Scientist: What stands out on this target is a tryptophan on a surface strand, a broad aromatic face with nonpolar neighbors. The protein is the beta subunit of a bacterial Fe-S hydro-lyase of the tartrate/fumarate subfamily, possibly one domain of it.
The target sequence is: MKRIYIPDDIEKLERFEVGEWILLNGVLYSARDQACKKLVDMIDKGVELPFNLKDIIIYHMGPSPAPPGRVVGSAGPTTSKRMDPFVAELMRNGVKGFIGKGMRGKEVIEAIKKYKGFYLVTVGGAGAYLGDRIKNMEILAFPELGPEAIYYLEVFDFPAMMAIDSKGNSFWKI
The starting binder, a 64-residue minibinder, is: MIKTAEEVLEVVFDILLELMKKYGPDSKQFRNLNMRKLFSKIAEKGAKTEEEIRKVTEEFVENQ

Computed backbone of the complex, before any changes:
Amino acid sequence: MKRIYIPDDIEKLERFEVGEWILLNGVLYSARDQACKKLVDMIDKGVELPFNLKDIIIYHMGPSPAPPGRVVGSAGPTTSKRMDPFVAELMRNGVKGFIGKGMRGKEVIEAIKKYKGFYLVTVGGAGAYLGDRIKNMEILAFPELGPEAIYYLEVFDFPAMMAIDSKGNSFWKI
Amino acid sequence: MIKTAEEVLEVVFDILLELMKKYGPDSKQFRNLNMRKLFSKIAEKGAKTEEEIRKVTEEFVENQ
Repeated sequence: MKRIYIPDDIEKLERFEVGEWILLNGVLYSARDQACKKLVDMIDKGVELPFNLKDIIIYHMGPSPAPPGRVVGSAGPTTSKRMDPFVAELMRNGVKGFIGKGMRGKEVIEAIKKYKGFYLVTVGGAGAYLGDRIKNMEILAFPELGPEAIYYLEVFDFPAMMAIDSKGNSFWKI
Repeated sequence: MIKTAEEVLEVVFDILLELMKKYGPDSKQFRNLNMRKLFSKIAEKGAKTEEEIRKVTEEFVENQ
């Protein structure tokens, strides 16, 4: 299992193959349904974005309220296929990769191949464990969206598996 | 009965997280863990229930 430090090591993820288990350390950005749509809508309208998308990893997640003494409660991924329509535009604007759960469609695979990105998976049943891997969490954009706001996340040994690699290979063949 | 590849991955990943807490991420059990090989073993054994998948997964990890 390899430890990868983001953003410093982000280019190394281009070399990972489907099925490799990765421990992520550093910075992730949460964005699920409403946040991804709002970002793409702003890009389409030529509106200035609230932060730079270049070389980031988007984690498709909305956090639950933290219990006492914790940064976050549950932080498991949401069904990522719902965000498929937004991926190509986000990647065209610099997003390097995504973390989520479940399969993605062909358009996502094509975008990942085109932009030499990646899709990592983790799982929803591990939400409390994943929440414990998040050491700092701050609202970065769209606070009006509540749990669907974009959060800046600092993670330590956050587990994920390479599910779609930079060559467009996918874990899901059935 | 577990029906889909996505359902199998969710079960397997949860089990692997439990085992990773037990052995540690730097253990020989997890140092070179590869999910494709594990899924091939699950298919080879014909494991279809959560309990059967757990048994195969645990054996796979322990025999690393």
That tryptophan is W21. What meets it?

Colleague: In the starting model, binder residues F13, L16, L17 and M20 from helix 1, L33 from the loop and M35 from helix 2. At the edges, binder D26 forms a salt bridge with target R3, and binder L9 sits against target W172. No binder here has been made or assayed; the structures and the binding effects are all computed.

Scientist: The first step pairs F13I in helix 1 with P25W in the loop. F13 covers target W21, T122, V123 and A160; P25 rests on target L23. What happens?

Colleague: The pair is expected to reduce affinity, so the baseline stays as it was. I13 keeps only W21 and V123 on the target, while W25 reaches M1 as well as L23. Binder L17 also loses W21 and P159. Isoleucine's smaller side chain may cover this surface less well, but the two substitutions aren't separated.

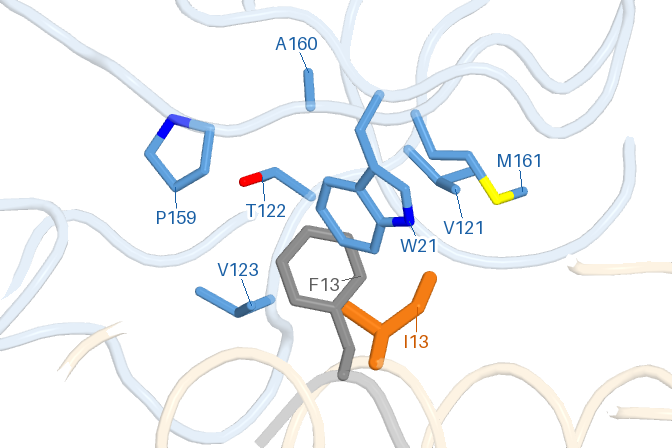
Close-up of F13I, with the old side chain in gray, the new one in orange and target residues including W21, T122, V123 and A160 in blue. Each close-up shows one of several predicted models, with close polar atoms joined by dashes; the text counts only contacts that most of the models share.

Scientist: Next come L16P in helix 1 and R36F in helix 2. L16 lies against target W21, and R36 against target V18.

Colleague: This version comes out behind in the prediction, and the baseline is kept. The binder shifts on the target. P16 still meets W21 and F36 finds F171 and I174, but binder E6 loses G102. Proline fits poorly inside a helix, which may explain the shift, though R36F could contribute.

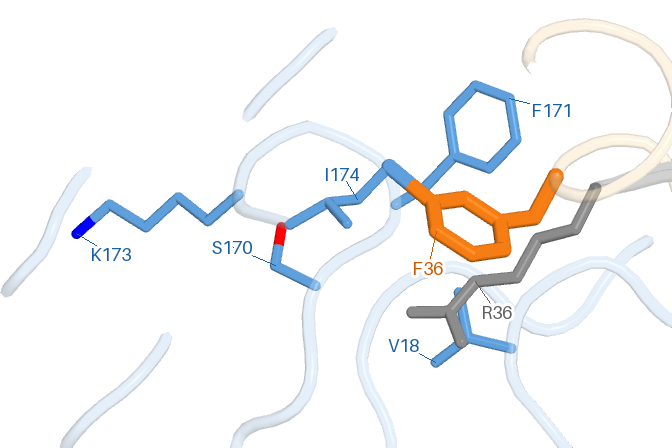
Close-up of R36F with target residues V18, F171 and I174.

Scientist: The third step combines N32D and L33M in the loop with M35E in helix 2. N32 only grazes target M1, and L33 touches W21. M35 contacts target G19, W21, M161 and F171, and its backbone hydrogen-bonds to that of G19. How does the trio fare?

Colleague: It is predicted to weaken binding by a wide margin, leaving the baseline alone. The model no longer settles on a placement for the binder, so there are no new contacts to read. A charged glutamate among W21, M161 and F171 is a plausible culprit, but it isn't tested alone here.

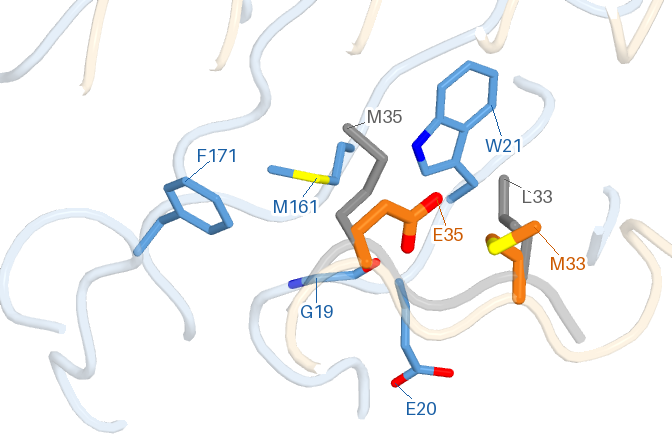
Close-up of M35E and L33M with target residues G19, W21, M161 and F171.

Scientist: Then R31L in the loop, with R36K and S40A in helix 2. The backbone of R31 hydrogen-bonds to that of target M1, R36 rests on target V18, and S40 has no steady contact.

Colleague: The model makes this trio less likely to bind, and the baseline carries on unchanged. K36 still covers V18, and A40 is as uninvolved as S40 was. L31 merely brushes target M1 and K2, without the backbone hydrogen bond. That loss may matter, but the combination can't prove it.

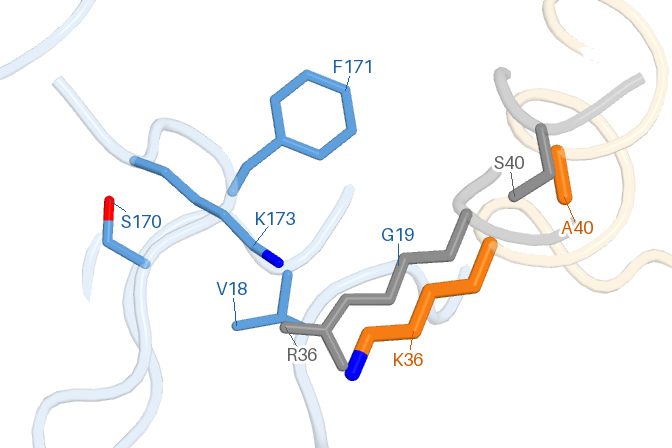
Close-up of R36K and S40A with target residues V18, S170 and F171.

Scientist: The fifth step has E6S and M20H in helix 1 and F39Y in helix 2. On the target, E6 touches G102, M20 spans M1, W21, Y129 and P159, and F39 meets F171.

Colleague: Affinity is expected to stay about the same, so none of the three is adopted. S6 now hydrogen-bonds to target W172, and Y39 stays on F171, but H20 keeps only M1. Elsewhere, the side chain of binder R36 gains a hydrogen bond to the backbone of target S170. Perhaps the polar gains offset the contact lost at position 20.

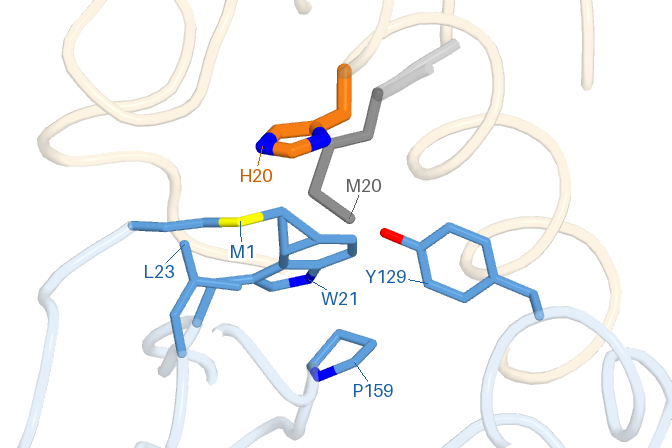
Close-up of M20H with target residues M1, W21, Y129 and P159.

Scientist: Two helix 1 neighbors change next: L9V and E10Y. L9 sits on target W172, while E10 skims K101, V123, G124 and G125.

Colleague: The pair is predicted to destabilize the complex, and the baseline holds. No reliable placement emerges, so the new contacts can't be described. Valine is shorter than leucine and may reach W172 less well, but Y10 could equally be responsible.

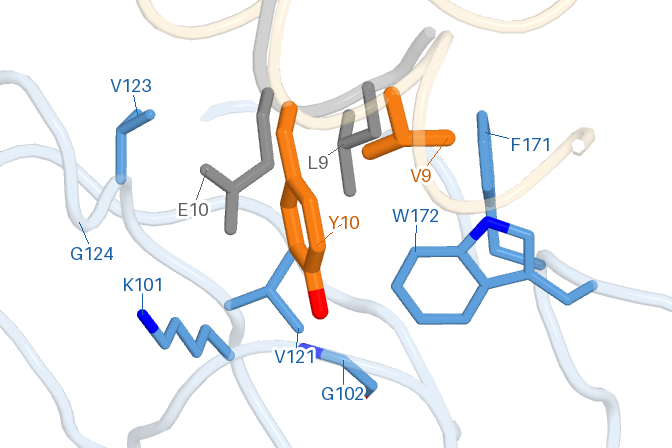
Close-up of L9V and E10Y with target residues K101, V123, G124 and W172.

Scientist: Now a single substitution, L17E in helix 1. L17 lies against target W21, A126, Y129 and P159. What does an acid do there?

Colleague: It is expected to enhance affinity, and L17E joins the baseline. E17 gives up W21, A126 and P159 but touches V123 and Y129, and its side chain hydrogen-bonds to the backbone of target Y129 and L130. Those polar links probably compensate for the lost nonpolar contact.

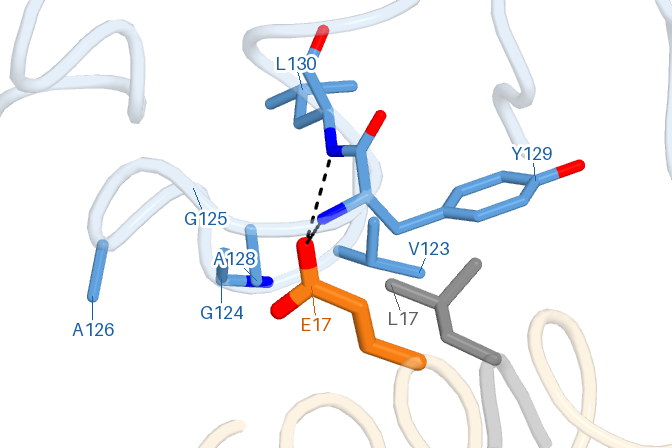
Close-up of L17E with target residues V123, Y129 and L130.

Scientist: From that baseline, the eighth step makes E6D and L16V in helix 1 and R31A in the loop. E6 now touches target G102 and M103, with a side-chain hydrogen bond to the backbone of M103. L16 covers W21, and R31 just grazes M1.

Colleague: The trio comes out ahead in the prediction, so all three are carried forward. D6 keeps the M103 hydrogen bond and adds one to target W172. V16 remains on W21, and A31 still only grazes M1. The extra hydrogen bond may help, but the gain belongs to the group.

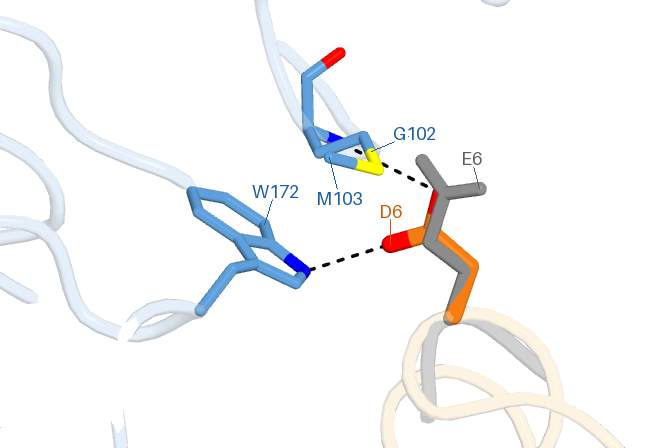
Close-up of E6D with target residues G102, M103 and W172.

Scientist: Next, F13L and E17G in helix 1 with N34D in the loop. F13 touches target W21, V121, T122, V123 and M161; E17 rests on V123 and Y129; N34 lightly meets G19 and E20.

Colleague: No real change in binding is predicted, and the baseline keeps F13, E17 and N34. L13 loses only M161 and gains a backbone hydrogen bond with target G124. G17 hardly reaches V123, having no side chain to do so, and D34 grazes G19. Binder E10 now rests on target K101, so gains and losses may roughly cancel.

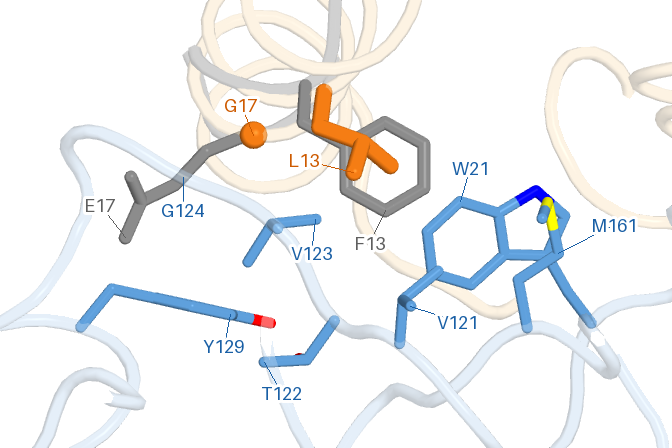
Close-up of F13L and E17G with target residues W21, T122, V123, G124 and Y129.

Scientist: The tenth step pairs K21N in helix 1 with R36L in helix 2. K21 lies on target Y129; R36 meets V18 and F171.

Colleague: By the model, this version is about as likely to bind as the baseline, which stays. N21 still touches Y129, and L36 adds I174 to V18 and F171. Against that, binder D6 loses its hydrogen bonds to M103 and W172. The added nonpolar contact may be balanced by those lost polar ones.

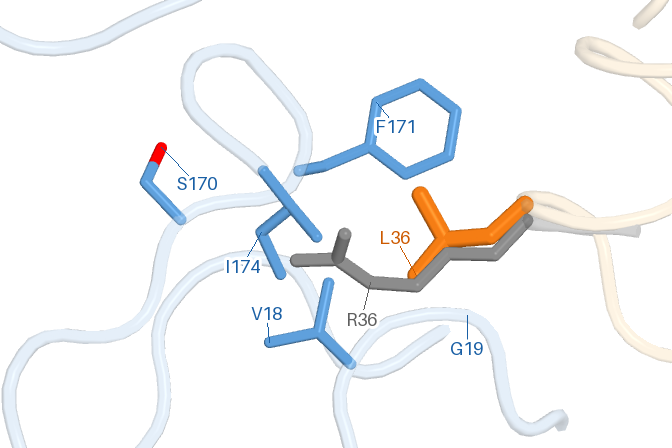
Close-up of R36L with target residues V18, F171 and I174.

Scientist: Then F13W and K21Y in helix 1 with D26E in the loop. F13 has the five target contacts already given, K21 rests on Y129, and D26 holds the salt bridge with target R3.

Colleague: A large loss of affinity is expected, and the baseline is untouched. W13 drops T122 and V123, while Y21 stays on Y129. E26 only brushes target M1 and R3, so the salt bridge is gone even though the charge is the same. Glutamate's extra length may not suit that spot, but the larger W13 could be at fault too.

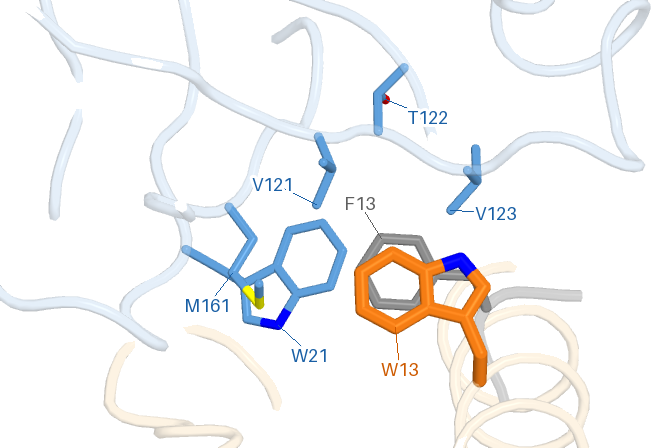
Close-up of F13W with target residues W21, V121, T122, V123 and M161.

Scientist: M20V in helix 1 comes alone. M20 spans target M1, W21, Y129 and P159.

Colleague: This one substitution is predicted to weaken binding greatly, so M20 stays in the baseline. V20 keeps only M1. Binder L33 also loses W21, and D6 loses its hydrogen bond to M103. Valine is probably too short to span the surface methionine covers. H20 lost the same contacts without a predicted penalty, but it came with two other substitutions on an earlier baseline.

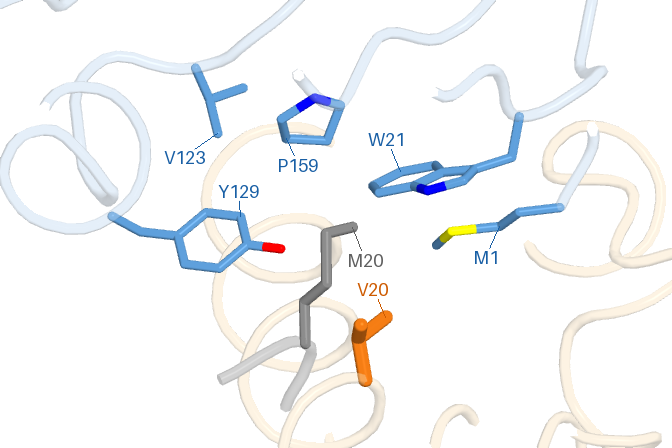
Close-up of M20V with target residues M1, W21, Y129 and P159.

Scientist: Another single substitution: F13Y, which adds one hydroxyl to a ring that touches target W21, V121, T122, V123 and M161.

Colleague: The complex is predicted to be strongly destabilized, and F13 remains. Yet Y13 touches the same five target residues, so the contacts don't explain the result. One possibility is that the polar hydroxyl is poorly placed in mostly nonpolar surroundings.

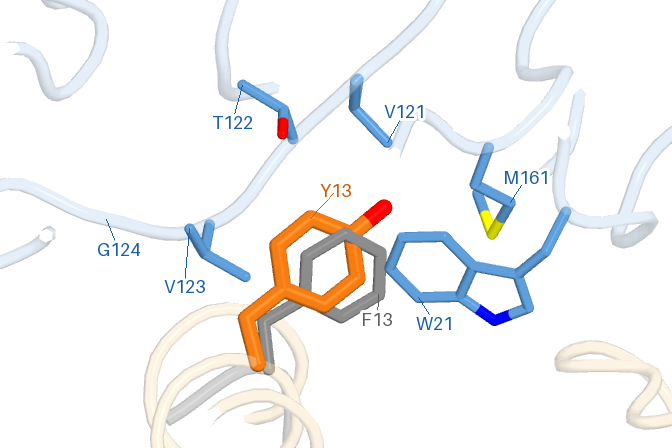
Close-up of F13Y with target residues W21, V121, T122, V123 and M161.

Scientist: Position 13 changes again in the next step, F13L, together with K21E, also in helix 1. F13's contacts are as before, and K21 rests on target Y129.

Colleague: Together they are predicted to strengthen binding, and both enter the baseline. L13 touches only W21 and T122, and E21 stays on Y129. Binder E10 now meets target K101, a pairing of opposite charges that may help. Which substitution matters more is unresolved.

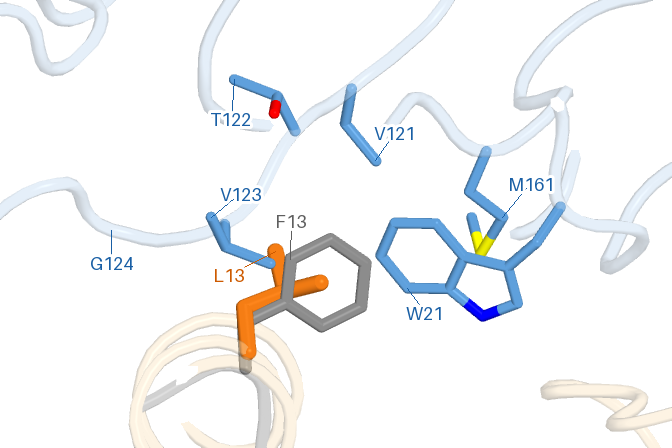
Close-up of F13L with target residues W21, V121, T122 and V123.

Scientist: Now M35F in helix 2. M35 touches target G19, W21, M161 and F171, with its backbone hydrogen bond to G19.

Colleague: The model rates it less likely to bind, so M35 stays. F35 keeps every one of those contacts, including the backbone hydrogen bond. The listed contacts therefore don't account for the loss; a rigid ring may simply fit less well than a flexible methionine.

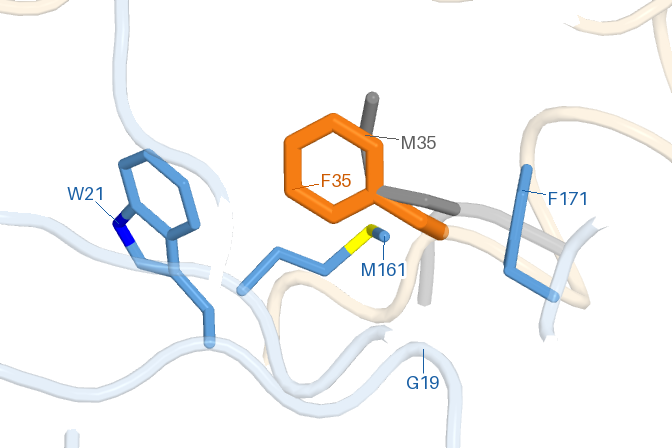
Close-up of M35F with target residues G19, W21, M161 and F171.

Scientist: Position 17 returns with E17L in helix 1. E17 touches target V123 and Y129, and its side chain hydrogen-bonds to the backbone of G125 and L130.

Colleague: Affinity is expected to fall, and E17 is retained. L17 gains W21 and P159 and keeps V123, but loses Y129 and both hydrogen bonds. Binder D14 picks up one to the backbone of G125. As in the earlier swap, nonpolar contact seems not to replace what the acid offers.

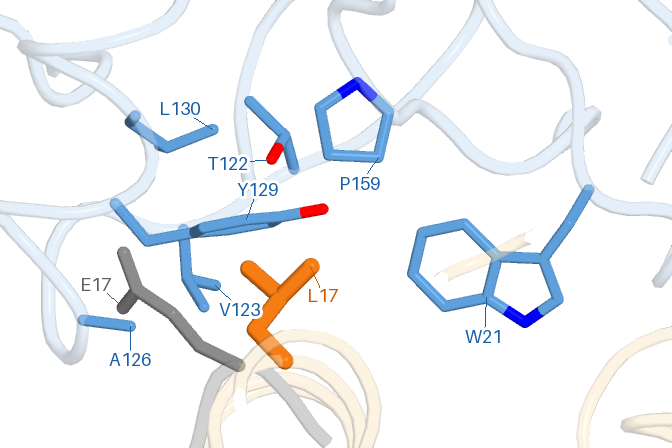
Close-up of E17L with target residues W21, V123, Y129, L130 and P159.

Scientist: And E17Y, from the same baseline and with the same starting contacts?

Colleague: It too comes out behind in the prediction, leaving the baseline as it is. Y17 touches W21, T122, V123, A126, Y129 and P159 on the target, and its side chain hydrogen-bonds to the backbone of P159. But binder L13 loses T122, M20 loses Y129 and E10 loses K101. The bulky ring may be crowding its neighbors.

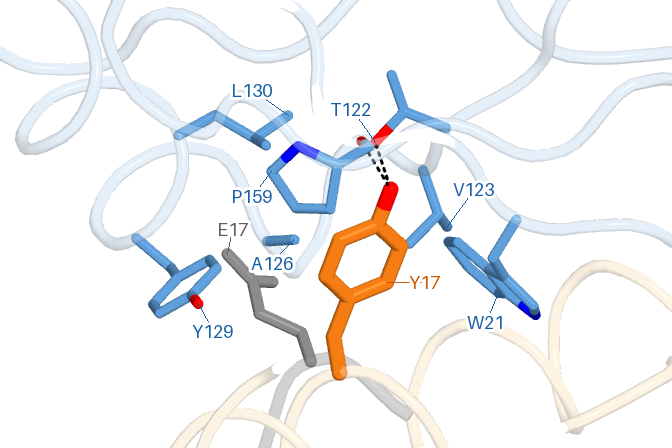
Close-up of E17Y with target residues W21, V123, A126, Y129 and P159.

Scientist: Which design finishes as the best, then?

Colleague: The baseline after F13L and K21E. Relative to the start it carries E6D, F13L, L16V, L17E, K21E and R31A, and it is predicted to bind far more strongly.
The final sequence is: MIKTADEVLEVVLDIVEELMEKYGPDSKQFANLNMRKLFSKIAEKGAKTEEEIRKVTEEFVENQ

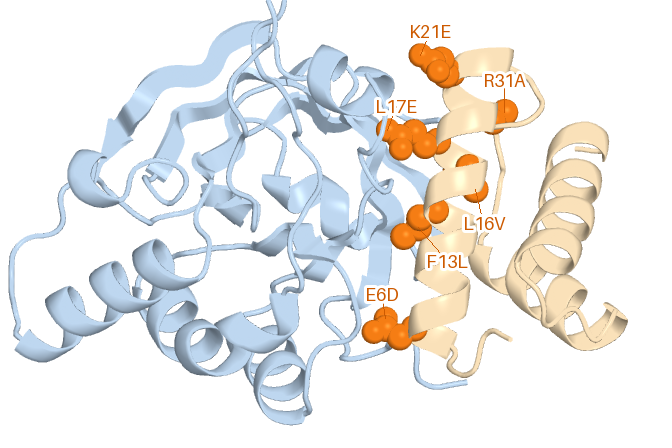
The whole final complex, with the target in pale blue, the binder in pale orange and the side chains that differ from the start as orange spheres.

Scientist: What does this target want from a binder?

Colleague: Around W21, the predictions favor nonpolar side chains matched in shape. At position 20, methionine spans M1, W21, Y129 and P159, and valine alone costs a lot. Position 35 also favors methionine: phenylalanine alone is worse, and glutamate appears in a trio that fails badly. At 13, avoid tyrosine; leucine appears in one neutral and one improved combination, so its own effect is unsettled. Valine at 16 is acceptable within an improved trio, while proline there risks disturbing the helix.

Scientist: And the polar positions?

Colleague: Position 17 is the clearest. Glutamate beats leucine on two baselines and beats tyrosine on one, probably by reaching the target's exposed backbone near G125 to L130. At 6, a short polar side chain can hydrogen-bond to W172, and aspartate also reaches the backbone of M103, though neither was tested alone. Keeping D26 opposite R3 looks prudent, as does keeping L9 against F171 and W172, but the evidence comes from combinations. Position 21 accepts glutamate or asparagine in company, always beside Y129.

Scientist: What is the general warning?

Colleague: Don't equate more contact with better predicted binding. Y17 touches more of the target than E17 and does worse; Y13 and F35 keep their contacts and still lose. The predictions favor a close nonpolar fit over W21, with acids where the target offers backbone or a positive charge.